# YozE SAM-like protein: nanobody design notes

The target is YozE SAM-like protein, from Bacteria; the sequence shown may be only one domain of it.

Target sequence: MDEQEQKYIDGFNSGYLLAKHEPTLAAQITASPNDHNPFFSGLVNGKSEYEREVREWAKSFSRGAPAQDDRDINRDR

The binder is a nanobody of 125 residues. Three of its loops, CDR1, CDR2 and CDR3, would normally do most of the work of gripping a target.

Starting design: DVQLVESGGGLVQPGGSLRLSCAASGRTFSDYGMGWFRQAPGKAREFVVAIFPAGGTYDAVSLEGRFTISRDNAKNTVYLQINSLRPEDTAVYYCASYRRRFPKGLSSEGYYDYWGQGTLVTVSS

This is the structural model for those sequences.
Amino acid sequence: MDEQEQKYIDGFNSGYLLAKHEPTLAAQITASPNDHNPFFSGLVNGKSEYEREVREWAKSFSRGAPAQDDRDINRDR
Amino acid sequence: DVQLVESGGGLVQPGGSLRLSCAASGRTFSDYGMGWFRQAPGKAREFVVAIFPAGGTYDAVSLEGRFTISRDNAKNTVYLQINSLRPEDTAVYYCASYRRRFPKGLSSEGYYDYWGQGTLVTVSS
Repeated sequence: MDEQEQKYIDGFNSGYLLAKHEPTLAAQITASPNDHNPFFSGLVNGKSEYEREVREWAKSFSRGAPAQDDRDINRDR
Repeated sequence: DVQLVESGGGLVQPGGSLRLSCAASGRTFSDYGMGWFRQAPGKAREFVVAIFPAGGTYDAVSLEGRFTISRDNAKNTVYLQINSLRPEDTAVYYCASYRRRFPKGLSSEGYYDYWGQGTLVTVSS
């Protein structure tokens, strides 16, 4: 795995966790575009993935049966 | 299980464009991330581009942005738009799917759980 991919992955994982734990900070950090930085590109995408998961959880809750996302980090579940 | 079928390959001229499709079967397509790989004759299969369920993308830097992935969740389909085709783009193109929350290697074949059989793209010189 090359350095650009590693930076993107590190950014993605950080953005996902930041959106989960510090959503106001996540919004502030991602408000300014930086298309040339792979860590930043990852950060934006990771935040978006967390936000999608929250929306999907909310939709399943409204239907009265929460859909738990069973995806895991390493497929060892 | 997920089954993936690529289509849209064929013979194209250098400088042309082509759109490949990957039709997915199975439930919960919208929860899967998808990727495209390619394998040229005599070479290892290589990563082209991936798309996350939320629509974020990551593409191989060496491909200079000529490859664009998109998805249509209503049709259970992923697309690969290939622009400015070159003879070195001649390859069998594979779509693949993954269902993991945290990526550990988008360019690694082992990250992907299901694979299509491939579609051949030939770029004439």

Nothing here has been measured: the structures and the binding outcomes alike are computed predictions. Residues are numbered straight along each chain as shown, not by an antibody scheme.

The starting design has no settled position on the target. The model offers placements but none to rely on, so its contacts can't be listed with any trust. It serves as the first baseline. Each round below applies one or more swaps to the current baseline, and a design that ranks higher becomes the next one.

## 1. Gly55Arg and Leu106Gln

Gly55 sits in CDR2 and Leu106 in CDR3. The first swap adds a long, positively charged side chain where there was none; the second replaces a greasy side chain with a polar one. What the old residues touch is unknown, because the baseline has no dependable pose.

Binding is evaluated in the model for Gly55Arg with Leu106Gln, and the pair is predicted to hurt binding. The variant has no dependable pose either, so contacts can't explain the drop or divide it between the two swaps. The baseline stays.

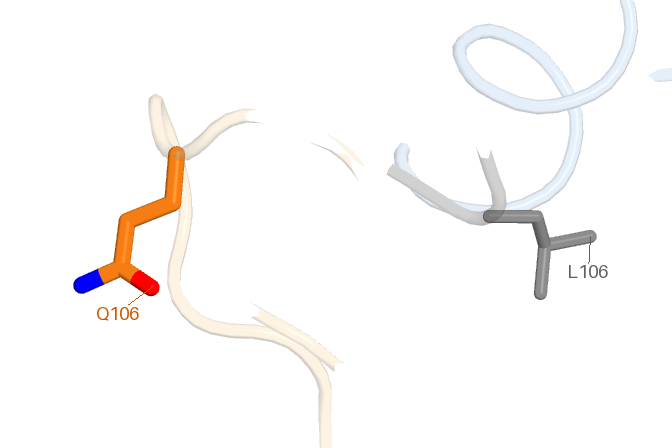
Close-up of Leu106Gln, with the old side chain in gray and the new one in orange; target residues would be blue, but none is close enough to be drawn. Throughout, dashed lines are the polar contacts of just the one model drawn; some don't hold up in repeat predictions, and the text doesn't count them.

## 2. Pro53Arg, Arg99Val, Lys104Gly and Asp113Ser

Pro53 is in CDR2; the other three positions are in CDR3. Together the swaps add one positive charge, remove two, and remove one negative charge. The old contacts remain unknown.

If I had to sum up this foursome in a word, it'd be worse, as a prediction. No reliable placement appears for the new side chains. With this much charge moved at once, the cause can't be pinned on any one position. The baseline is unchanged.

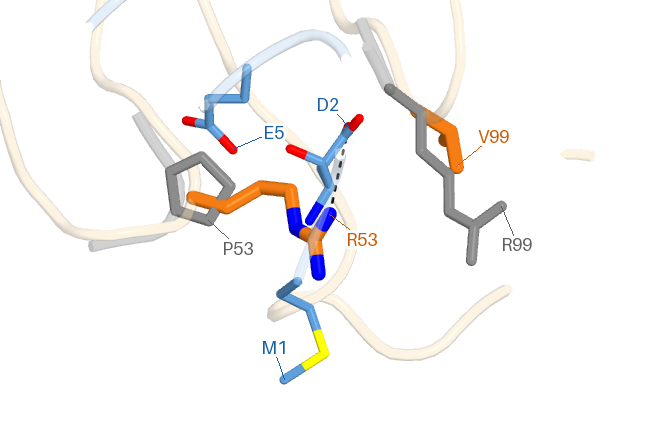
Close-up of Pro53Arg and Arg99Val, with Met1, Asp2 and Glu5 of the target.

## 3. Pro53Lys

This round tests position 53 alone. Proline is compact, rigid and mostly nonpolar; lysine is long, flexible and charged. Where Pro53 rests on the target is still unclear.

Under Pro53Lys, predicted binding to the target is worse. The pose stays unsettled, so the reason is a guess from chemistry: this spot may suit a small nonpolar side chain better than a long charged one. Proline stays in the baseline.

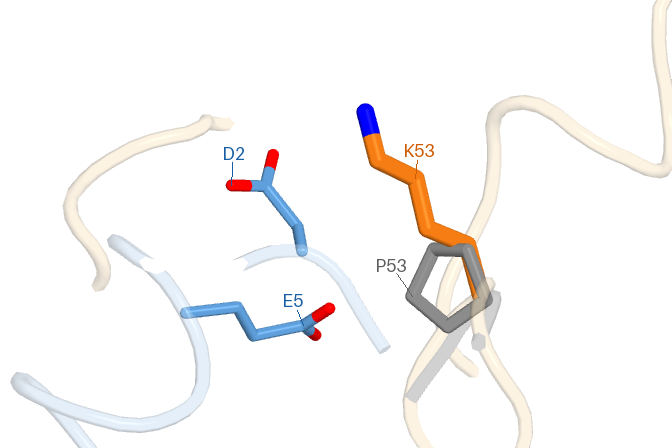
Close-up of Pro53Lys, with Asp2 and Glu5 of the target.

## 4. Phe102Gln and Asp113Leu

Both residues are in CDR3. Phe102 gives up its aromatic ring for a polar amide, while Asp113 trades a negative charge for a greasy side chain. Neither has a known partner in the baseline.

In silico, Phe102Gln with Asp113Leu should lower affinity for the target. The model still finds no trustworthy pose. Losing the ring at 102 is a plausible cause, but Asp113Leu came along and may share the blame. Neither swap is kept.

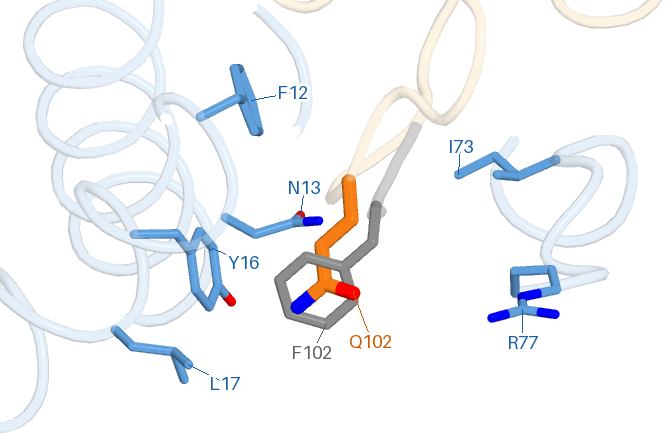
Close-up of Phe102Gln, with Phe12, Asn13, Tyr16, Leu17 and nearby residues of the target.

## 5. Ser30Gln

Ser30 is in CDR1, and its contacts in the baseline are undefined. Glutamine is also polar and uncharged, but longer.

The Ser30Gln variant, set against the baseline, is predicted to be an equivalent binder of the target. Gln30 comes only lightly against the target's Arg52. A contact that slight, made by a side chain of similar character, fits a result that hardly moves. The baseline keeps Ser30.

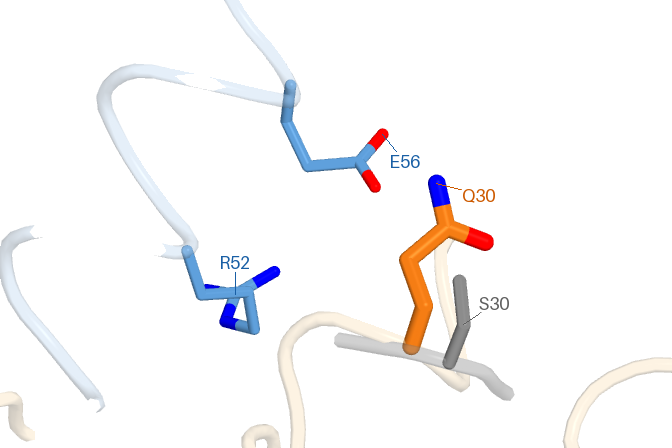
Close-up of Ser30Gln, with Arg52 and Glu56 of the target.

## 6. Ser30Tyr, Pro53Asn, Leu106Val and Ser107Lys

This round touches all three loops: Ser30 in CDR1, Pro53 in CDR2, Leu106 and Ser107 in CDR3. The swaps bring in an aromatic ring, a polar amide, a shorter nonpolar side chain and a positive charge. The old residues' contacts aren't resolved.

Binding is evaluated in the model for the four swaps together, which are predicted to hurt it. None of the new residues has a contact to trust, and nothing separates their effects. All four are dropped.

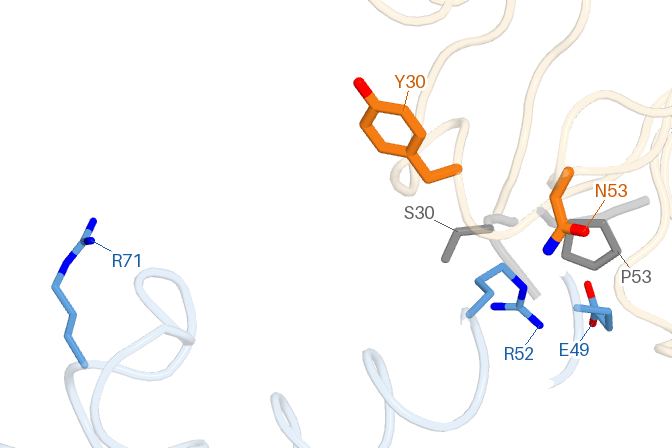
Close-up of Pro53Asn and Ser30Tyr, with Glu49, Arg52 and Arg71 of the target.

## 7. Pro53Tyr and Asp113Tyr

Pro53 in CDR2 and Asp113 in CDR3 both become tyrosine, a large aromatic residue that often serves well in antibody loops. Their starting contacts are still unknown.

If I had to sum up Pro53Tyr with Asp113Tyr in a word, it'd be worse, going by the prediction. The pose remains uncertain. Bulk at 53 may be unwelcome, but the loss of the negative charge at 113 could matter as much. The baseline holds.

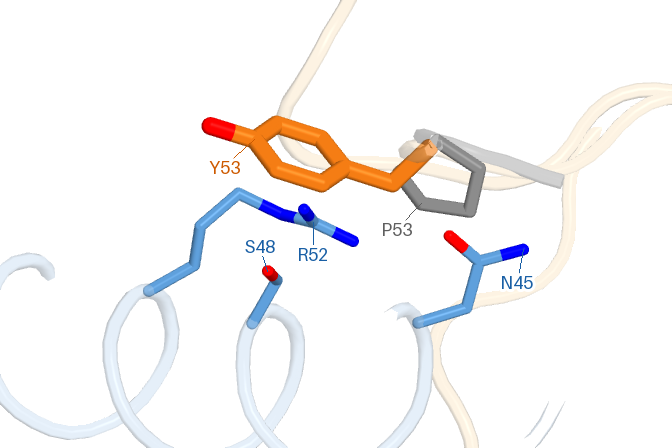
Close-up of Pro53Tyr, with Asn45, Ser48 and Arg52 of the target.

## 8. Pro103Arg

Pro103 is near the middle of CDR3. This single swap puts a long positive side chain in place of a compact nonpolar one, whose contacts the model has yet to define.

Under Pro103Arg, binding to the target is predicted to be worse. No firm pose emerges to show why. Going by chemistry, a likely reason is that a charged side chain is a poor substitute for a nonpolar one here. Pro103 stays.

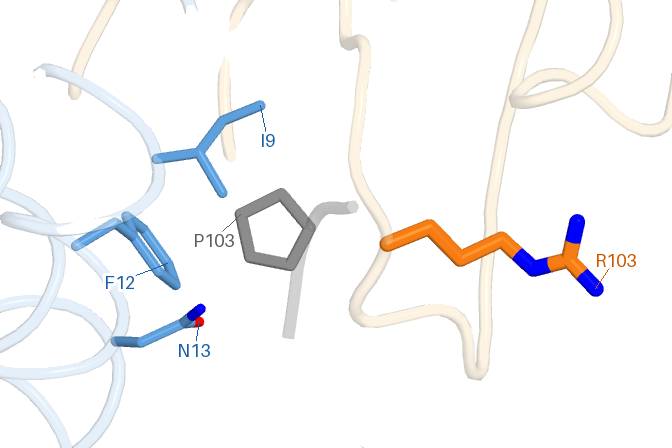
Close-up of Pro103Arg, with Ile9, Phe12 and Asn13 of the target.

## 9. Gly33Ala and Pro103Val

Gly33, in CDR1, gains a single methyl group. Pro103, in CDR3, becomes valine, which is also compact and nonpolar. Neither old residue has a defined contact.

In silico, Gly33Ala with Pro103Val should raise affinity for the target, and by a large margin. The model now gives contacts that can be described. Val103 rests against the target's Ile9 and Phe12, and its backbone hydrogen-bonds to Asn13. Ala33 has no lasting contact with the target. A nonpolar side chain against Ile9 and Phe12 makes sense, but the two swaps can't be separated. Both join the baseline.

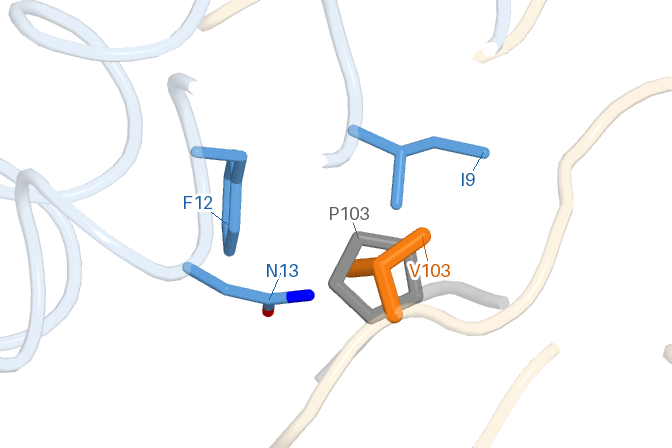
Close-up of Pro103Val, with Ile9, Phe12 and Asn13 of the target.

## 10. Phe102Met

In the new baseline, Phe102 of CDR3 lies against the target's Asn13, Tyr16 and Leu17. Methionine is nonpolar too, but it has a flexible chain instead of a ring.

The Phe102Met variant, set against the baseline, is a much weaker binder of the target by prediction. The model no longer settles on a pose. Since methionine keeps the greasy character, the aromatic ring itself is probably what matters. Phe102 stays.

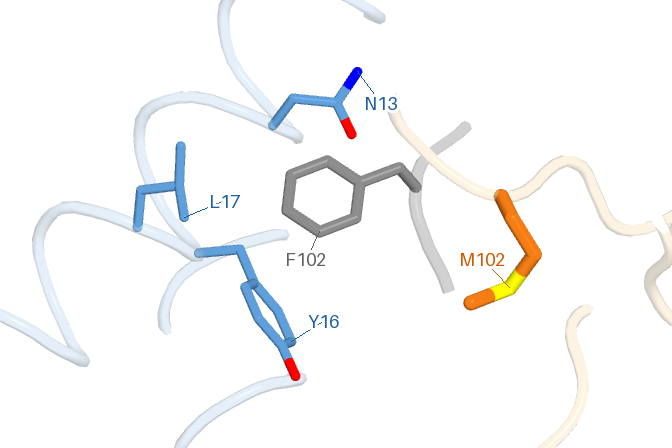
Close-up of Phe102Met, with Asn13, Tyr16 and Leu17 of the target.

## 11. Tyr58Ala and Val103Tyr

Tyr58, in CDR2, hydrogen-bonds through its side chain to the backbone of the target's Glu5 and lies against Glu5 and Tyr8. Val103 covers Ile9 and Phe12, with its backbone bonded to Asn13. The swaps strip one side chain to a methyl group and enlarge the other to an aromatic ring.

Binding is evaluated in the model for Tyr58Ala with Val103Tyr, which is predicted to hurt binding badly. The defined pose is gone. Alanine can't make the hydrogen bond that Tyr58 makes, which probably costs something, but the bulk added at 103 may contribute. The baseline is kept.

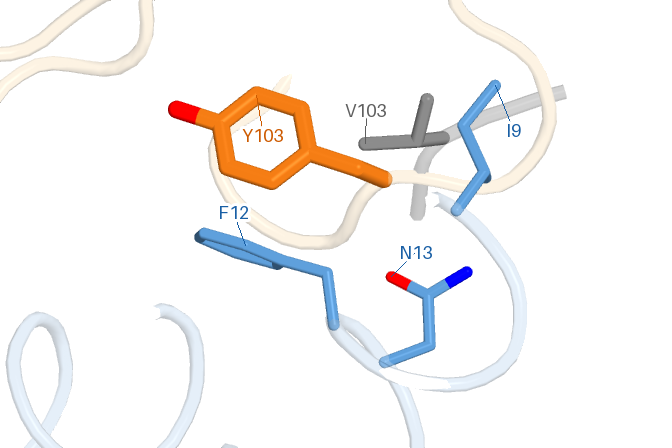
Close-up of Val103Tyr, with Ile9, Phe12 and Asn13 of the target.

## 12. Phe52Ser and Gly105Ala

Phe52, in CDR2, lies across the target's Tyr8, Phe12 and Glu49. Gly105, in CDR3, sits lightly beside Met1, Glu5 and Ile9. One swap removes an aromatic ring; the other adds a methyl group.

If I had to sum up Phe52Ser with Gly105Ala in a word, it'd be worse, and by a wide predicted margin. No reliable pose survives. Small, polar serine can't cover Tyr8 and Phe12 as phenylalanine does, a likely reason, though Gly105Ala isn't cleared. Neither swap carries forward.

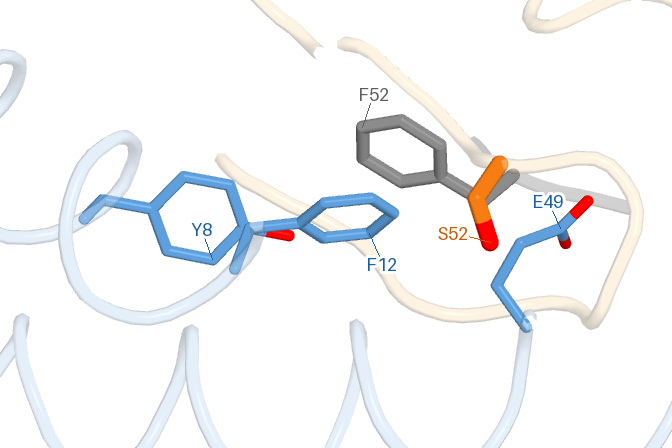
Close-up of Phe52Ser, with Tyr8, Phe12 and Glu49 of the target.

## 13. Ser30Gln, Val103Pro, Lys104Val and Tyr111Leu

Ser30 lightly meets the target's Arg52. Val103 holds Ile9, Phe12 and Asn13 as before. Lys104 skims Met1 and Ile9, and Tyr111 grazes Met1. The swaps lengthen residue 30, return proline to 103, and put nonpolar side chains at 104 and 111.

Under these four swaps, predicted binding to the target is better. Gln30, Pro103 and Val104 keep the contacts of the residues they replace, while Leu111 has no steady one. Elsewhere in CDR3, Leu106 now rests on Ile9, Phe102 lets go of Asn13 and Leu17, and Arg101 comes close to Arg52, a pairing of like charges. Nonpolar Val104 may suit Met1 and Ile9 better than lysine does, but no swap is isolated. All four enter the baseline.

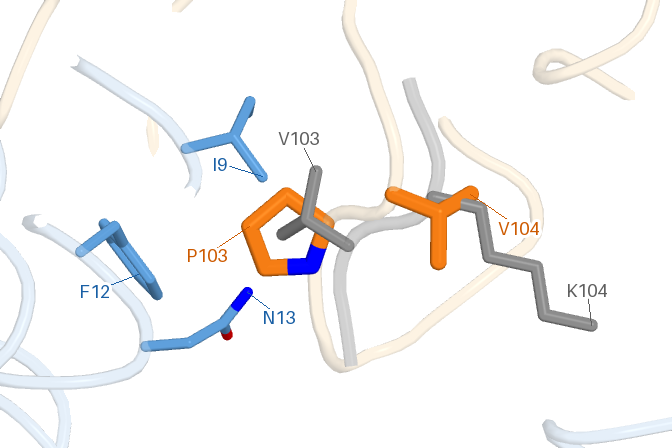
Close-up of Val103Pro and Lys104Val, with Ile9, Phe12 and Asn13 of the target.

## 14. Tyr32Asn

Tyr32, in CDR1, makes only a glancing contact with the target's Arg75. Asparagine is smaller and polar, with no ring.

In silico, Tyr32Asn should raise affinity for the target. Asn32 itself makes no lasting contact. The visible change is at Arg101, which no longer sits close to the target's Arg52. Easing that repulsion between like charges is a possible reason for the gain. Asn32 becomes part of the baseline.

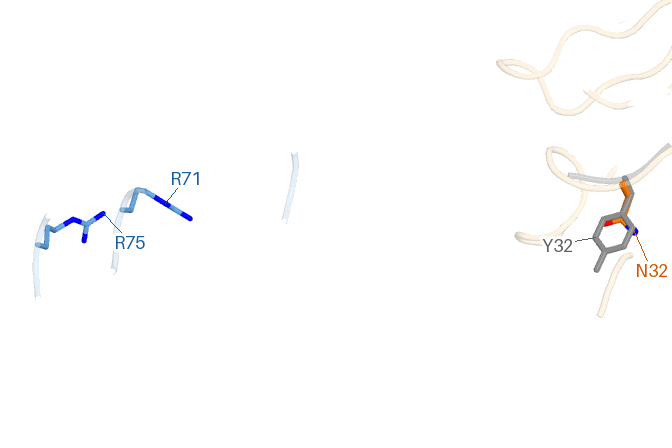
Close-up of Tyr32Asn, with Arg71 and Arg75 of the target.

## 15. Asp31Ser and Ser107Gly

Asp31, in CDR1, forms a salt bridge with the target's Arg52. Ser107, in CDR3, hydrogen-bonds to Glu5 through its backbone and makes a further hydrogen bond to the same residue. The swaps remove a negative charge and a hydroxyl group.

The Asp31Ser and Ser107Gly variant, set against the baseline, is predicted to be a far weaker binder of the target. Ser31 has no steady contact, and Gly107 keeps only the backbone bond. Pro103 also loses Asn13, and Leu106 loses Ile9. Losing the salt bridge is a likely cost, as is losing the second hydrogen bond, but their shares are unknown. The baseline stands.

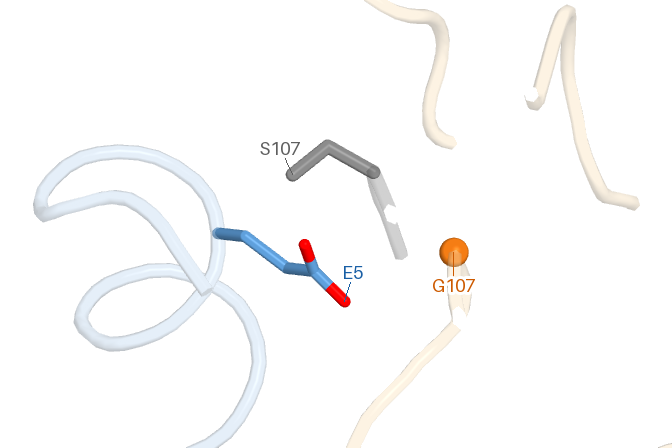
Close-up of Ser107Gly, with Glu5 of the target.

## 16. Pro53Arg, Phe102Gly, Gly105Ala and Ser107Thr

Pro53 can now be placed: it lies against the target's Glu49 and Arg52. Phe102 rests on Tyr16, Gly105 lightly meets Met1, Glu5 and Ile9, and Ser107 holds Glu5 with its two hydrogen bonds. The swaps add a positive charge at 53, erase the side chain at 102, and add a methyl group at both 105 and 107.

Binding is evaluated in the model for this set, which is predicted to hurt binding severely. The pose can no longer be trusted. Arginine at 53 would bring a like charge near Arg52, and glycine at 102 has no ring for Tyr16. Either could contribute, but the set can't be untangled. It is discarded.

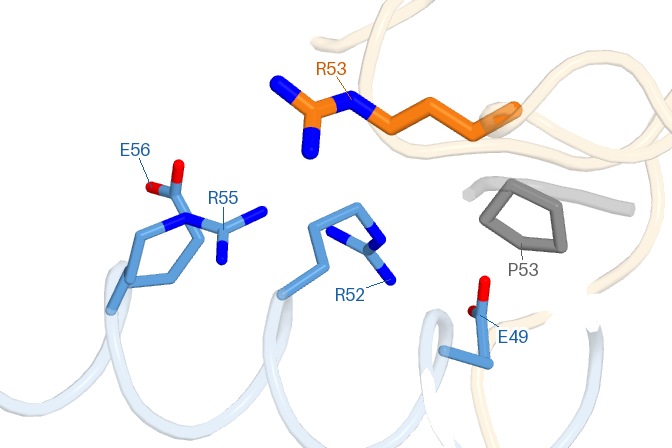
Close-up of Pro53Arg, with Glu49, Arg52, Arg55 and Glu56 of the target.

## 17. Pro53Gly and Ser107Thr

The same Pro53 and Ser107 contacts are at stake: Glu49 and Arg52 for the first, Glu5 for the second. Glycine removes the proline side chain; threonine keeps serine's hydroxyl and adds a methyl group.

If I had to sum up Pro53Gly with Ser107Thr in a word, it'd be worse, and the predicted loss is large. Neither new residue has a dependable position. Glycine has no side chain to lay against Glu49 and Arg52, which may be part of the reason; the extra methyl at 107 may be another. The baseline remains.

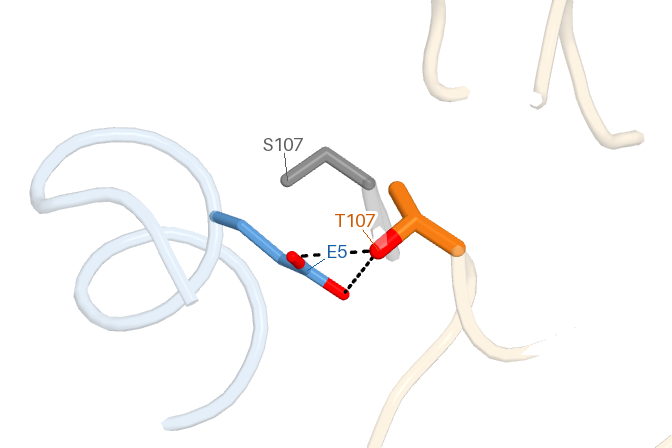
Close-up of Ser107Thr, with Glu5 of the target.

## 18. Pro53Asn, Phe102Val, Gly105Asn and Leu106Asn

Pro53 touches Glu49 and Arg52, Phe102 touches Tyr16, and Gly105 lightly meets Met1, Glu5 and Ile9. Leu106 lies on Tyr8 and Ile9 while its backbone hydrogen-bonds to Glu5. Three positions become asparagine, and Phe102 becomes the smaller, ringless valine.

Under this set, predicted binding to the target is far worse. The model has no firm pose to offer. Polar Asn106 is a poor match for Ile9, and Val102 lacks the ring, so both are suspects, but neither is singled out. None of the four is kept.

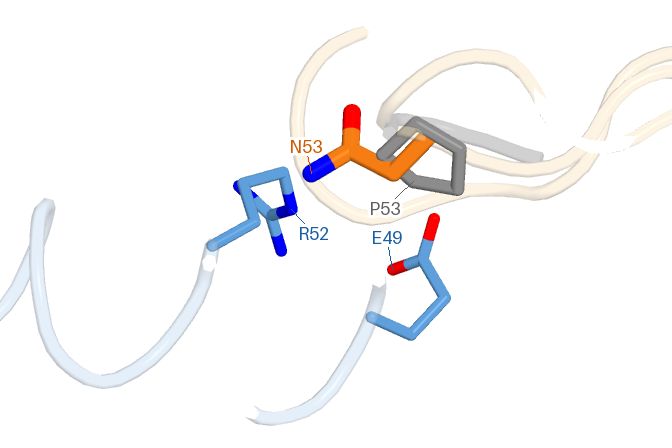
Close-up of Pro53Asn, with Glu49 and Arg52 of the target.

## 19. Tyr58His

Tyr58 still bonds through its side chain to the backbone of Glu5 and lies against Glu5 and Tyr8. Histidine also has an aromatic ring and can hydrogen-bond, but it is smaller and more polar.

In silico, Tyr58His should lower affinity for the target, and steeply. The predicted pose dissolves. With only this residue changed, the likely reading is that histidine doesn't replace tyrosine's combination of size and hydrogen bonding. Tyr58 stays in the baseline.

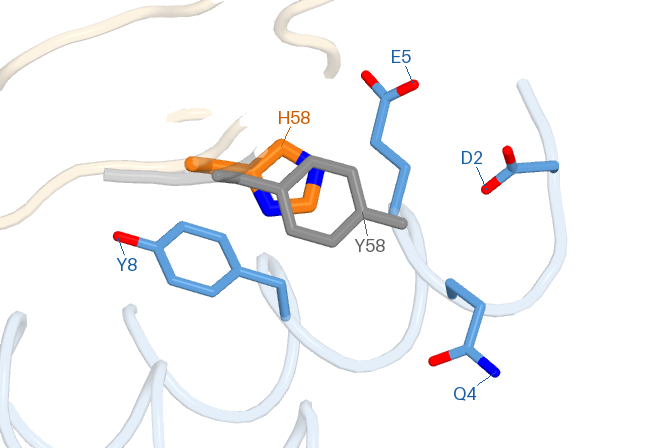
Close-up of Tyr58His, with Asp2, Gln4, Glu5 and Tyr8 of the target.

## The final design

The best design is the baseline set in round 14. It differs from the start by Ser30Gln, Tyr32Asn, Gly33Ala, Lys104Val and Tyr111Leu, and is predicted to bind far better. Confidence in its interface is moderate.

Final design: DVQLVESGGGLVQPGGSLRLSCAASGRTFQDNAMGWFRQAPGKAREFVVAIFPAGGTYDAVSLEGRFTISRDNAKNTVYLQINSLRPEDTAVYYCASYRRRFPVGLSSEGLYDYWGQGTLVTVSS

Besides the contacts already described, Ala54 lies against the target's Ser48, Glu49 and Arg52, with a backbone hydrogen bond to Glu49. Val61, in the framework, rests on Gln4, and Arg101 now forms a salt bridge with Glu53.

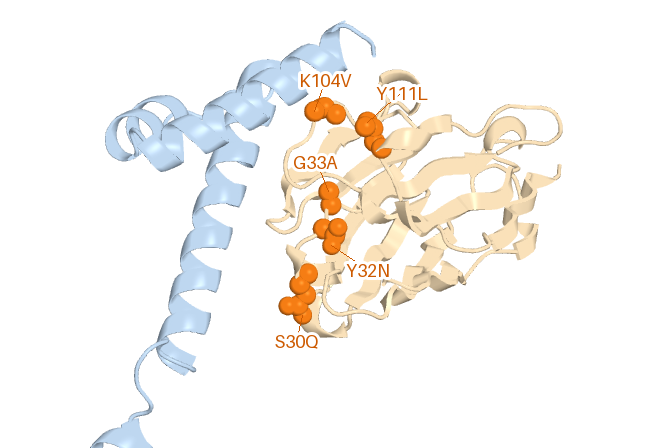
The whole final complex, with the target in pale blue, the binder in pale orange, and the side chains that differ from the start as orange spheres.

## What this target wants from a binder

The predictions favor a binder that covers the nonpolar and aromatic patch around Tyr8, Ile9, Phe12 and Tyr16 while meeting the charged residues beside it.

Position 102 wants an aromatic ring: methionine fails alone, and glutamine, glycine and valine fail in company. Phe52 appears to play a similar part over Tyr8 and Phe12, though its only test was shared. Position 58 wants tyrosine; histidine alone is much worse.

Position 53 favors compact proline. Lysine alone is worse, and arginine, asparagine, tyrosine and glycine all sit in losing sets. Position 103 accepts proline or valine, but not arginine; tyrosine there is doubtful. Position 106 probably wants leucine, since glutamine, valine and asparagine appear only in losing groups.

For charge, the predictions favor an acid at 31 to pair with Arg52 and serine at 107 to hold Glu5, though neither was tested alone. Arg101 pairs with Glu53 but was never swapped. Positive charge near Arg52 is best avoided.

Position 30 is tolerant, with serine and glutamine about equal. Asparagine beats tyrosine at 32 despite touching nothing, a reminder that a swap can help without a contact of its own. Alanine at 33, valine at 104 and leucine at 111 came in with winning sets, so their separate worth remains open.